Binder substitutions at the surface of StrG

The target is the streptomycin biosynthesis enzyme StrG from Pseudoalteromonas, or possibly one domain of it: MKENNQANAVFKIVEYDTQEYDFATIIADKIFNTQDLALFHRAYLLKTPDHNPDELISYKQNITERKYLADQAKPSGLLDLYYRFVEFVIAPLFHNNINFPAEPVFRVQMAGSSSVSAWHRDTEVTGQHNDVTVWVPFVDTQLQNTIWCETQYGRGDYQPISVKYGQALLFDSGYLSHGSVTNTSETTRMSMDFRIVPRKQGVEQPDLGILQARPENYRMRLKLPSSN

The starting design is a minibinder of 83 residues: MDELKEYIKERLKILKFFLKWLIKDKPDDREKAKDLLEVYEEFYDDFDEDEETYEIFLDFLSYFSFHLMIGRLDDFDYEDENQ

Here is the predicted structure of the unmutated complex.
């Protein structure tokens, strides 16, 4: 049985205009000098002839590219675009009443690379309770190159969420368990994510319902995954 | 101000020993633990100064939290591994 309303209650997908917010173009042209971010792993391997083709691209190799992307975000204009995106796309969803970080977290997960991300709720890591995560892929994502979440709080039945370039995923990352799997697809994922804090100003919104829709027994959600 | 960072640093110290224990005693987790330890040793000195490094180490704690959730820490003797 498909539970569309319950899935929508724990996350929301928002559309935006990629001509106005051309994240992928800036990253491809000004940061990595590559044609297609989804095929970035091919350009990477051409530059890395010592890589053993029998081994996955390592976590450290992804981290190195992630740090380069983050280092180039300001000089390339990508960070300015992030500020415009938050101001004109995200903040209006919360009546312009949010706190948000000065920099998003960028991620690179090349096709054929290992992942060390485990299933988690962000509160287990940071102790923060009121964050909503905005996750923005710069390529189409599905199956193995996307984020996976449980379908409802505490179910442990992780499913991939398909998010296209031009869409942003909003979800309660503090309490909805999520993670990634090894990217066995033929497409690289590049993405950003950031945590917003809706401010309490006496305004009720559907997205605040996501934060407040947590079940009373969320501590009883422990369902051990059989494997990553 | 730095209370969250100090909390995270204390957990990272435990994680370092936990990763070494996984490498030593847990074949199924050995390669992931080696990958994490390699990144830990290369970048840990930047933790206080570089925000991207801080975020990378938050990702590390999700790995630690997962092993806690599945009961893996029941066999980990932190007192023996703690200098």
């Amino acid at each position: 049985m498909k539970e569309n309303n319950q899935a929508n209650a724990v996350f929301k997908i928002v559309e935006y205009d990629t001509q106005e917010y051309d994240f992928a173009t800036i990253i491809a042209d000004k940061i990595f000098n590559t044609q297609d971010l989804a095929l970035f792993h091919r350009a990477y391997l051409l530059k890395t002839p010592d890589h053993n083709p029998d081994e996955l691209i390592s976590y450290k190799q992804n981290i190195t590219e992630r740090k380069y992307l983050a280092d180039q975000a300001k000089p390339s204009g990508l960070l300015d675009l992030y500020y415009r995106f938050v101001e004109f796309v995200i903040a209006p969803l919360f009546h312009n009443n949010i706190n948000f970080p000065a920099e998003p977290v960028f991620r690179v997960q090349m096709a054929g690379s290992s992942s060390v991300s485990a299933w988690h709720r962000d509160t287990e890591v940071t102790g923060q309770h009121n964050d909503v995560t905005v996750w923005v892929p710069f390529v189409d994502t599905q199956l193995q190159n996307t984020i996976w979440c449980e379908t409802q709080y505490g179910r442990g039945d992780y499913q991939p969420i398909s998010v296209k370039y031009g869409q942003a995923l909003l979800f309660d990352s503090g309490y909805l368990s999520h993670g990634s799997v090894t990217n066995t697809s033929e497409t690289t994922r590049m993405s950003m994510d950031f945590r917003i804090v809706p401010r309490k100003q006496g305004v009720e919104q559907p997205d605040l319902g996501i934060l407040q829709a947590r079940p009373e027994n969320y501590r009883m959600r422990l369902k051990l995954p059989s494997s990553n | 101000m730095d209370e969250l960072k100090e909390y995270i640093k204390e957990r990272l110290k435990i994680l370092k020993f936990f990763l070494k224990w996984l490498i030593k005693d847990k074949p199924d987790d050995r390669e992931k633990a080696k990958d994490l330890l390699e990144v830990y040793e290369e970048f840990y000195d930047d933790f206080d100064e570089d925000e991207e490094t801080y975020e990378i180490f938050l990702d590390f704690l999700s790995y630690f939290s997962f092993h806690l959730m599945i009961g893996r820490l029941d066999d980990f003797d932190y007192e023996d591994e703690n200098q």

The site on the target includes a helical face bearing Tyr59, Lys60, Ile63, Arg66, Lys67 and Ala70, a stretch from Glu103 to Arg107, and a mostly looped region from Ser114 to Gln128. The binder meets it chiefly with its second and third helices. All structures here are computer models, and all effects on binding are predicted from them, not measured. Each variant is made from the best design so far and compared with it.

Problem. What happens to predicted binding if we go with Glu52Gln?

Solution. It improves. In the binder's third helix, Glu52 lies against the target's Arg66, Lys67 and Ala70 and forms a salt bridge with Arg66. Gln52 keeps only Ala70 of these, but makes hydrogen bonds to the target backbone at Pro104 and Phe106, while binder Ile56 picks up Arg66. An amide can donate hydrogen bonds as well as accept them, which a carboxylate cannot, and this probably outweighs the lost charge pair. Gln52 is carried forward.

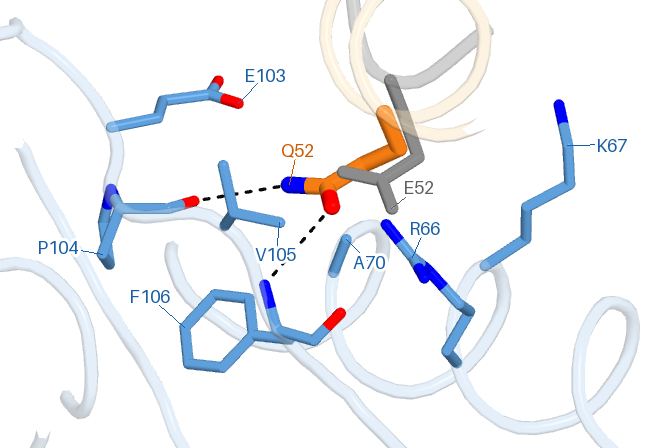
Glu52Gln, with the old side chain in gray, the new one in orange, and target residues including Arg66, Ala70, Pro104 and Phe106 in blue. Each close-up shows one of several predicted models, with close polar atoms joined by dashes; a bond that most other predictions lack is treated as absent in the text.

Problem. Can Glu55Phe be regarded as beneficial for engagement of the target?

Solution. Yes, it is predicted to be beneficial. One turn further along the helix, binder Glu55 touches the target's Val105 and pairs with its Arg195. Phe55 gives up that salt bridge and covers both Pro104 and Val105, a nonpolar patch that plausibly suits a ring better than a charge. Binder Gln52 also gains a hydrogen bond to target Glu103, although binder Leu58 and Phe66 lose touch with target Val125 and Trp119, respectively. Phe55 is kept.

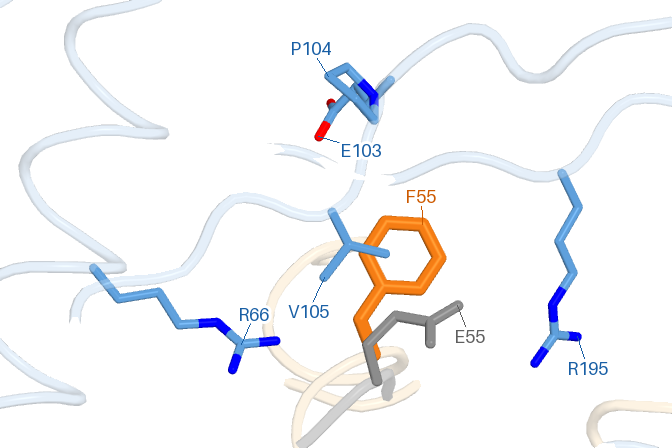
Glu55Phe beside the target's Glu103, Pro104, Val105 and Arg195.

Problem. Is complex formation with the target favoured or disfavoured by Phe60Tyr?

Solution. Strongly disfavoured, according to the prediction. Phe60, in the binder's third helix, rests against the target's Tyr59. With tyrosine there, the binder cannot be placed reliably, so there are no new contacts to read. The added hydroxyl may be hard to accommodate in a snug, nonpolar spot. Phe60 stays.

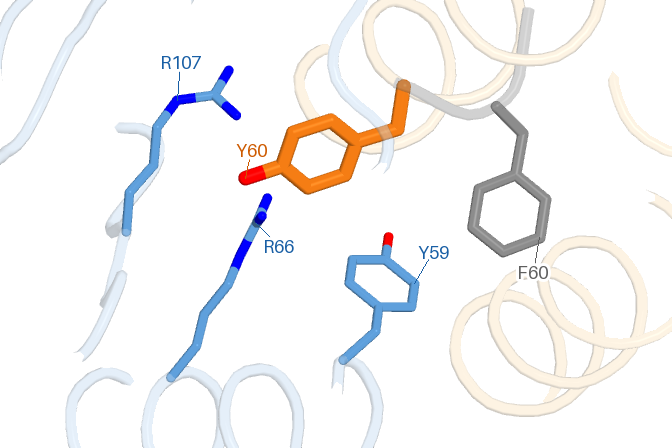
Phe60Tyr laid onto the earlier design's pose, with the target's Tyr59, Arg66 and Arg107.

Problem. What happens to binding if we go with Ile56His/Leu61Ala/Tyr78Glu?

Solution. It is predicted to get much weaker. In the binder's third helix, Ile56 sits against the target's Ile63, Arg66 and Lys67, and Leu61 against its Val125. Tyr78, in the fourth helix, has no lasting contact with the target. The variant yields no trustworthy model of the complex. Making one hydrophobic contact residue polar and shrinking another could explain this, but the three substitutions cannot be judged separately. None is kept.

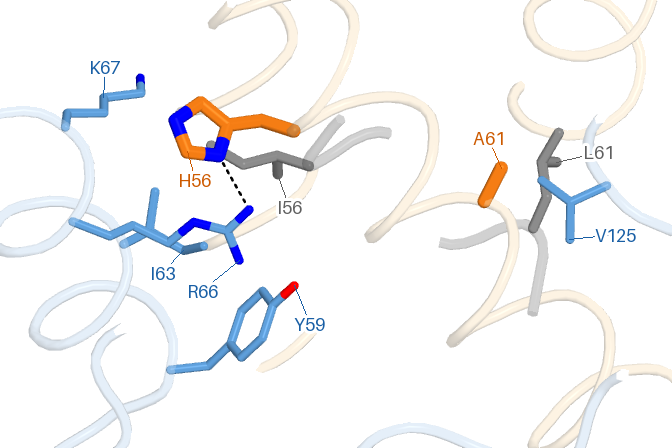
Ile56His and Leu61Ala among the target's Ile63, Arg66, Lys67 and Val125.

Problem. Can Gln52Met be regarded as beneficial for engagement of the target?

Solution. No, it is computed to be highly detrimental. Methionine still touches the target's Ala70, but cannot reproduce the hydrogen bonds from binder Gln52 to Glu103 and the backbone of Pro104 and Phe106. Binder Phe55 also loses target Pro104, and binder Ile56 loses Arg66. New packing on the target's Trp119, Leu222 and Pro225 does not compensate. The amide appears to anchor this part of the interface, and Gln52 remains.

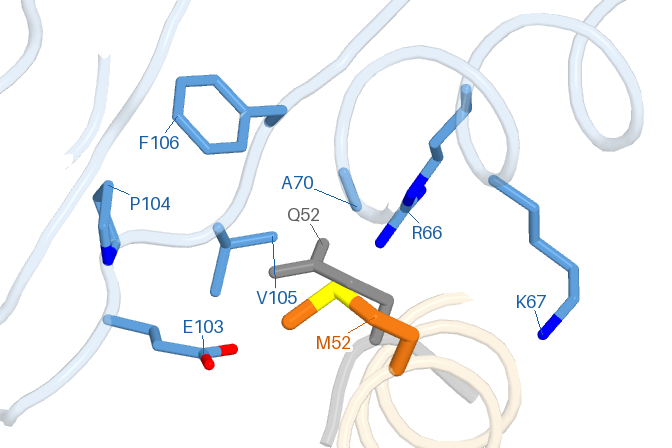
Gln52Met with the target's Ala70, Glu103, Pro104 and Phe106.

Problem. Is complex formation favoured or disfavoured by Asp35Asn/Phe60Tyr/Phe76Val?

Solution. Disfavoured in the model. Binder Asp35, in the second helix, and Phe60 both lean on the target's Tyr59. Afterwards Asn35 only grazes Tyr59 and Ser114, and Tyr60 has no consistent partner on the target. Position 76, in a binder loop, makes no regular contact before or after. Looser packing around Tyr59 is a likely cause and fits the result for Phe60Tyr alone, though the share of each substitution is unknown. All three are dropped.

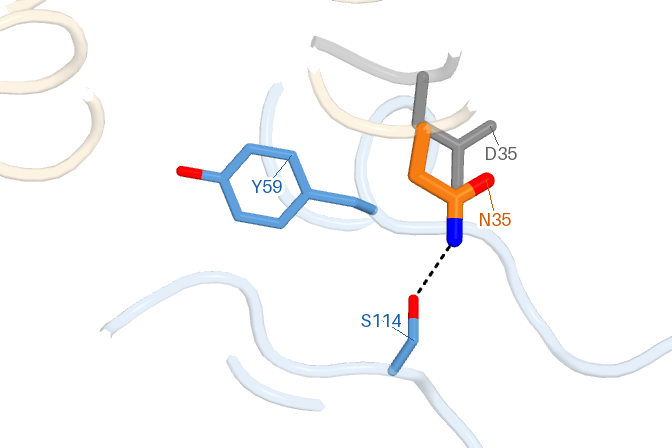
Asp35Asn next to the target's Tyr59 and Ser114.

Problem. What happens to predicted binding if we go with Thr53Trp?

Solution. Nothing really; it is roughly unchanged. Thr53, in the binder's third helix, makes a hydrogen bond to the target's Lys67. Trp53 instead lays its ring against Ile63 and Lys67. Binder Gln52 gains contact with Lys67, but binder Phe43 and Ile56 lose theirs, and Gln52 no longer bonds to the backbone of target Phe106. Gains and losses seem to cancel, so the best design so far keeps Thr53.

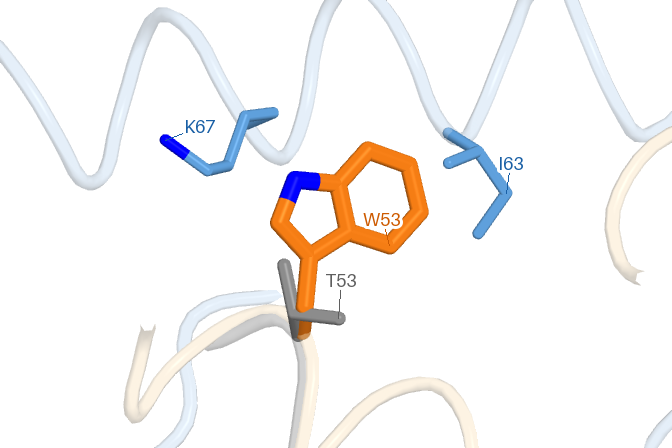
Thr53Trp with the target's Ile63 and Lys67.

Problem. Can Arg11Glu/Asp35Gly/Tyr78His be regarded as beneficial for engagement of the target?

Solution. No, the prediction is that it is very detrimental. At this stage Arg11, in the binder's first helix, hydrogen bonds to the backbone of target Val125, and binder Asp35 touches target Tyr59. Neither Glu11 nor Gly35 holds a contact, and position 78 has none either way. The binder shifts, and its Leu36 and Phe60 also come away from Tyr59. Glutamate cannot stand in for arginine as a donor, and glycine tends to loosen a helix. Either could contribute, but no substitution is isolated here, and none is kept.

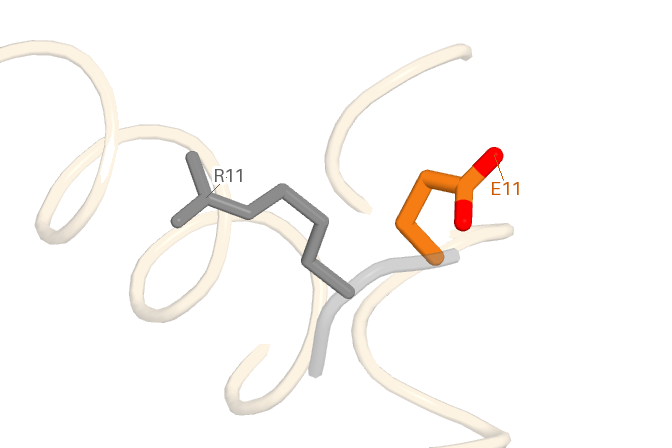
Arg11Glu, with the old binder laid onto the new pose and no target residue near enough to be drawn.

Problem. Is complex formation favoured or disfavoured by Phe60Lys?

Solution. It is predicted to be heavily disfavoured. The binder ring that meets target Tyr59 becomes a flexible, charged chain, and no dependable bound arrangement emerges. Positive charge may be unwelcome near the target's Arg66 and Arg107, but neutral tyrosine also fares badly. The simpler inference is that this position needs a fully nonpolar side chain. Phe60 stays.

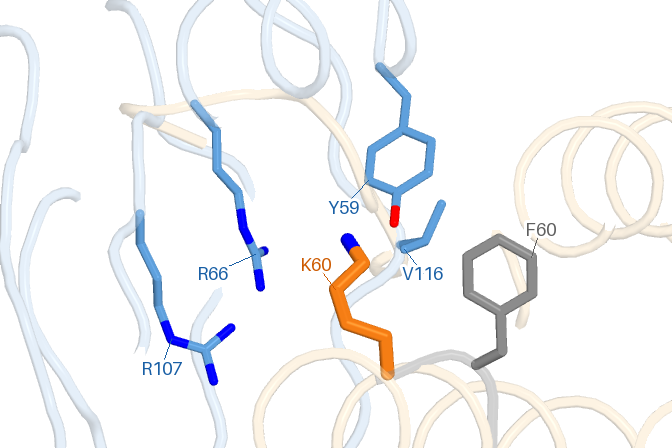
Phe60Lys laid onto the earlier design's pose, with the target's Tyr59, Arg66, Arg107 and Val116.

Problem. What happens to binding if we go with Leu4Glu/Thr53Trp/Ser62Ala?

Solution. It is expected to improve. In the binder's first helix, Leu4 touches the target's Thr126 and Gln128, whereas Glu4 makes a hydrogen bond to Gln128. Trp53 brings the same exchange of contacts as before. In the third helix, Ala62 sits against target His120 just as Ser62 does, and binder Leu58 and Phe66 regain target Val125 and Trp119.

Since Thr53Trp alone makes little difference, the gain probably involves one or both of the others. Glutamate suits a polar partner and alanine stabilises helices, but their effects are not separated. All three substitutions are carried forward.

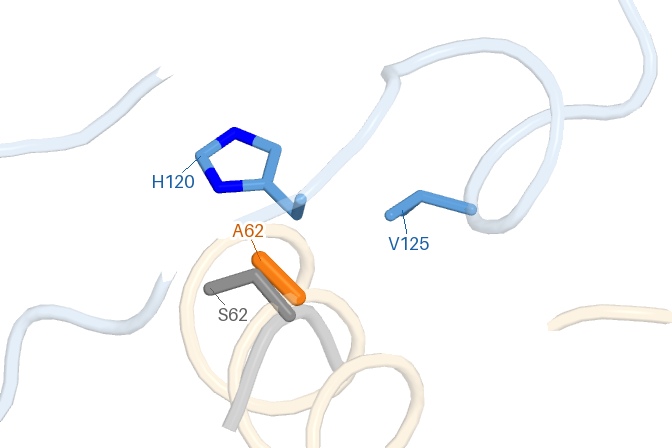
Ser62Ala beside the target's His120 and Val125.

Problem. Can Glu38Asp be regarded as beneficial for engagement of the target?

Solution. No, it is modelled as detrimental. Glu38, in the binder's second helix, lies along the target's Lys60, and the shorter Asp38 replaces that packing with a salt bridge. An exposed charge pair may be worth little, and aspartate is less comfortable in a helix than glutamate. Glu38 is retained.

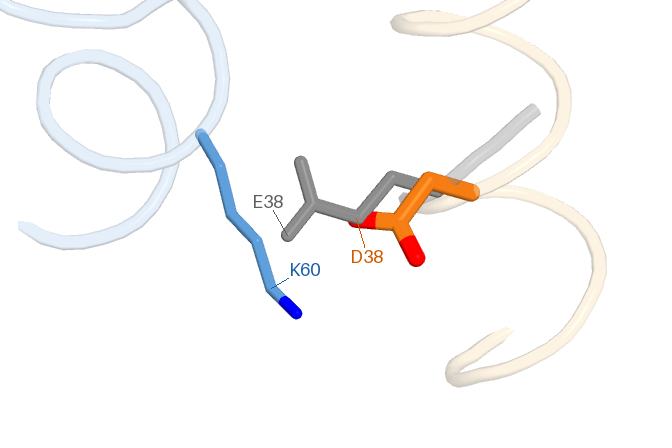
Glu38Asp with the target's Lys60.

Problem. Is complex formation favoured or disfavoured by Gln52Ile?

Solution. Sharply disfavoured, by prediction. Isoleucine preserves the binder's contacts with target Lys67 and Ala70, but the hydrogen bonds to Glu103 and the Pro104 backbone disappear. Glutamate, methionine and isoleucine all fall short of glutamine here, and none offers a side-chain hydrogen bond donor, which suggests that this is what the spot requires. Gln52 stays.

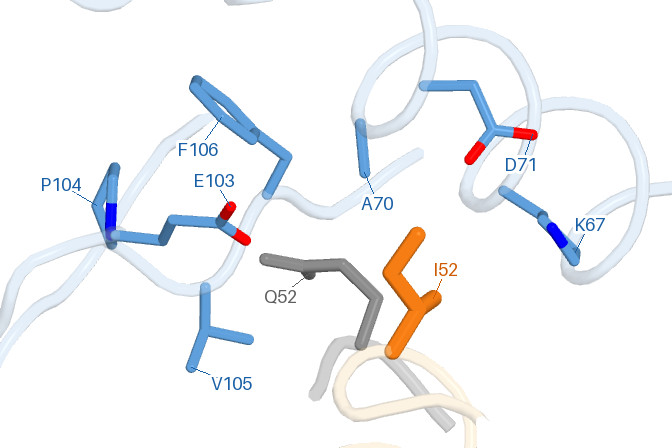
Gln52Ile among the target's Lys67, Ala70, Glu103 and Pro104.

Problem. What happens to predicted binding if we go with Ile14Gln?

Solution. It gets weaker. Neither residue at this position in the binder's first helix maintains a contact with the target, so the contacts offer no explanation. Isoleucine may help hold the binder's own helices together. Ile14 is kept.

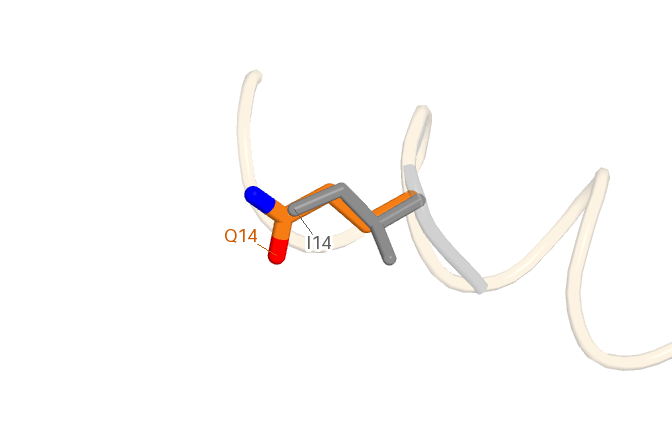
Ile14Gln, with no target residue close enough to be drawn.

Problem. Can Ser65Arg be regarded as beneficial for engagement of the target?

Solution. No, it is predicted to be severely detrimental. Ser65, in the binder's third helix, makes a hydrogen bond to the target's Glu124. Despite its opposite charge, Arg65 merely rests against Glu124. Binder Lys32 also loses target Val116, and binder Leu58 loses Val125, suggesting that the long side chain crowds the interface. Ser65 remains.

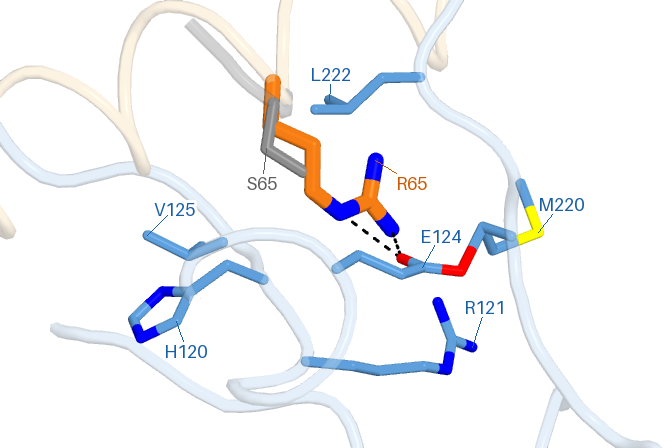
Ser65Arg among the target's His120, Arg121, Glu124 and Val125.

Problem. Is complex formation favoured or disfavoured by Glu51Phe?

Solution. Disfavoured, as computed. At the start of the binder's third helix, Glu51 touches the target's Glu103. Phe51 does the same, while binder Gln52 loses contact with target Lys67. Removing an acid from beside another acid might seem helpful, but a ring probably gains little against so polar a partner. The contacts explain the result only in part, and Glu51 stays.

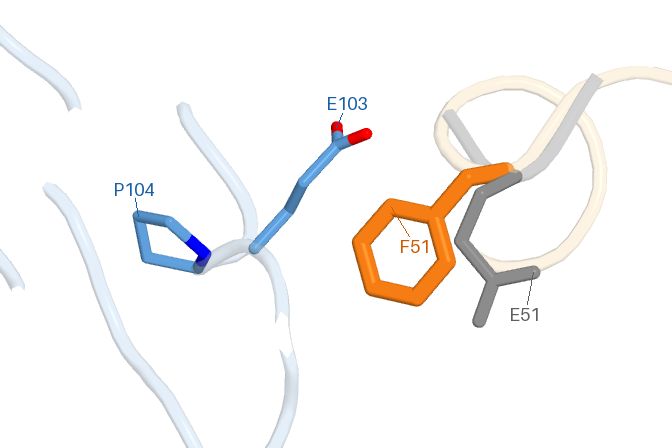
Glu51Phe next to the target's Glu103 and Pro104.

The best design overall carries Leu4Glu/Glu52Gln/Thr53Trp/Glu55Phe/Ser62Ala. It is predicted to bind far better than the starting design, and its interface is modelled with confidence.

Its sequence is: MDEEKEYIKERLKILKFFLKWLIKDKPDDREKAKDLLEVYEEFYDDFDEDEQWYFIFLDFLAYFSFHLMIGRLDDFDYEDENQ

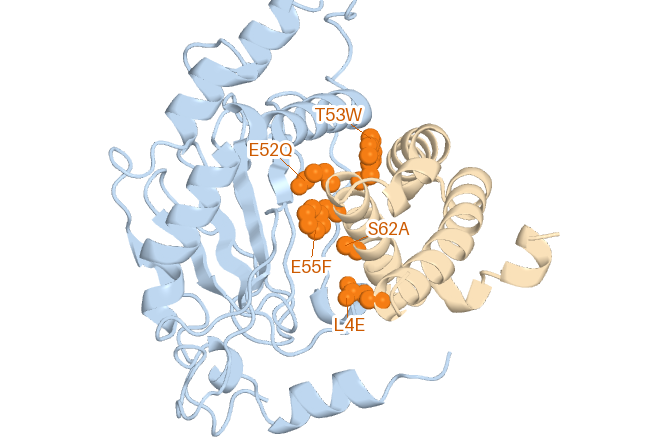
The whole final complex, with the target in pale blue, the binder in pale orange and the side chains that differ from the start as orange spheres.

For this target, the predictions favour a binder whose third helix carries most of the interface. The clearest preferences are glutamine at binder position 52, hydrogen bonding to the target's Glu103 and Pro104 backbone; phenylalanine at 55, covering target Pro104 and Val105; phenylalanine at 60, against target Tyr59; and a small polar residue such as serine at 65, facing target Glu124.

Around these, the favoured design has nonpolar side chains at binder positions 36, 39, 56, 58 and 66, and salt bridges from binder Glu42 to target Lys60, Asp50 to Lys67, and Asp59 to Arg66 and Arg107, though none of these is tested alone. Binder position 53 accepts threonine or tryptophan, while Glu4 and Ala62 are supported only as part of a combination.

The predictions argue against hydrophobic residues at binder position 52, polar or charged groups at 60, a long side chain at 65, shortening Glu38, placing a ring at 51 and making Ile14 polar. They also caution against choosing by charge alone, since at positions 38, 52 and 55 the preferred residue is the one without the salt bridge.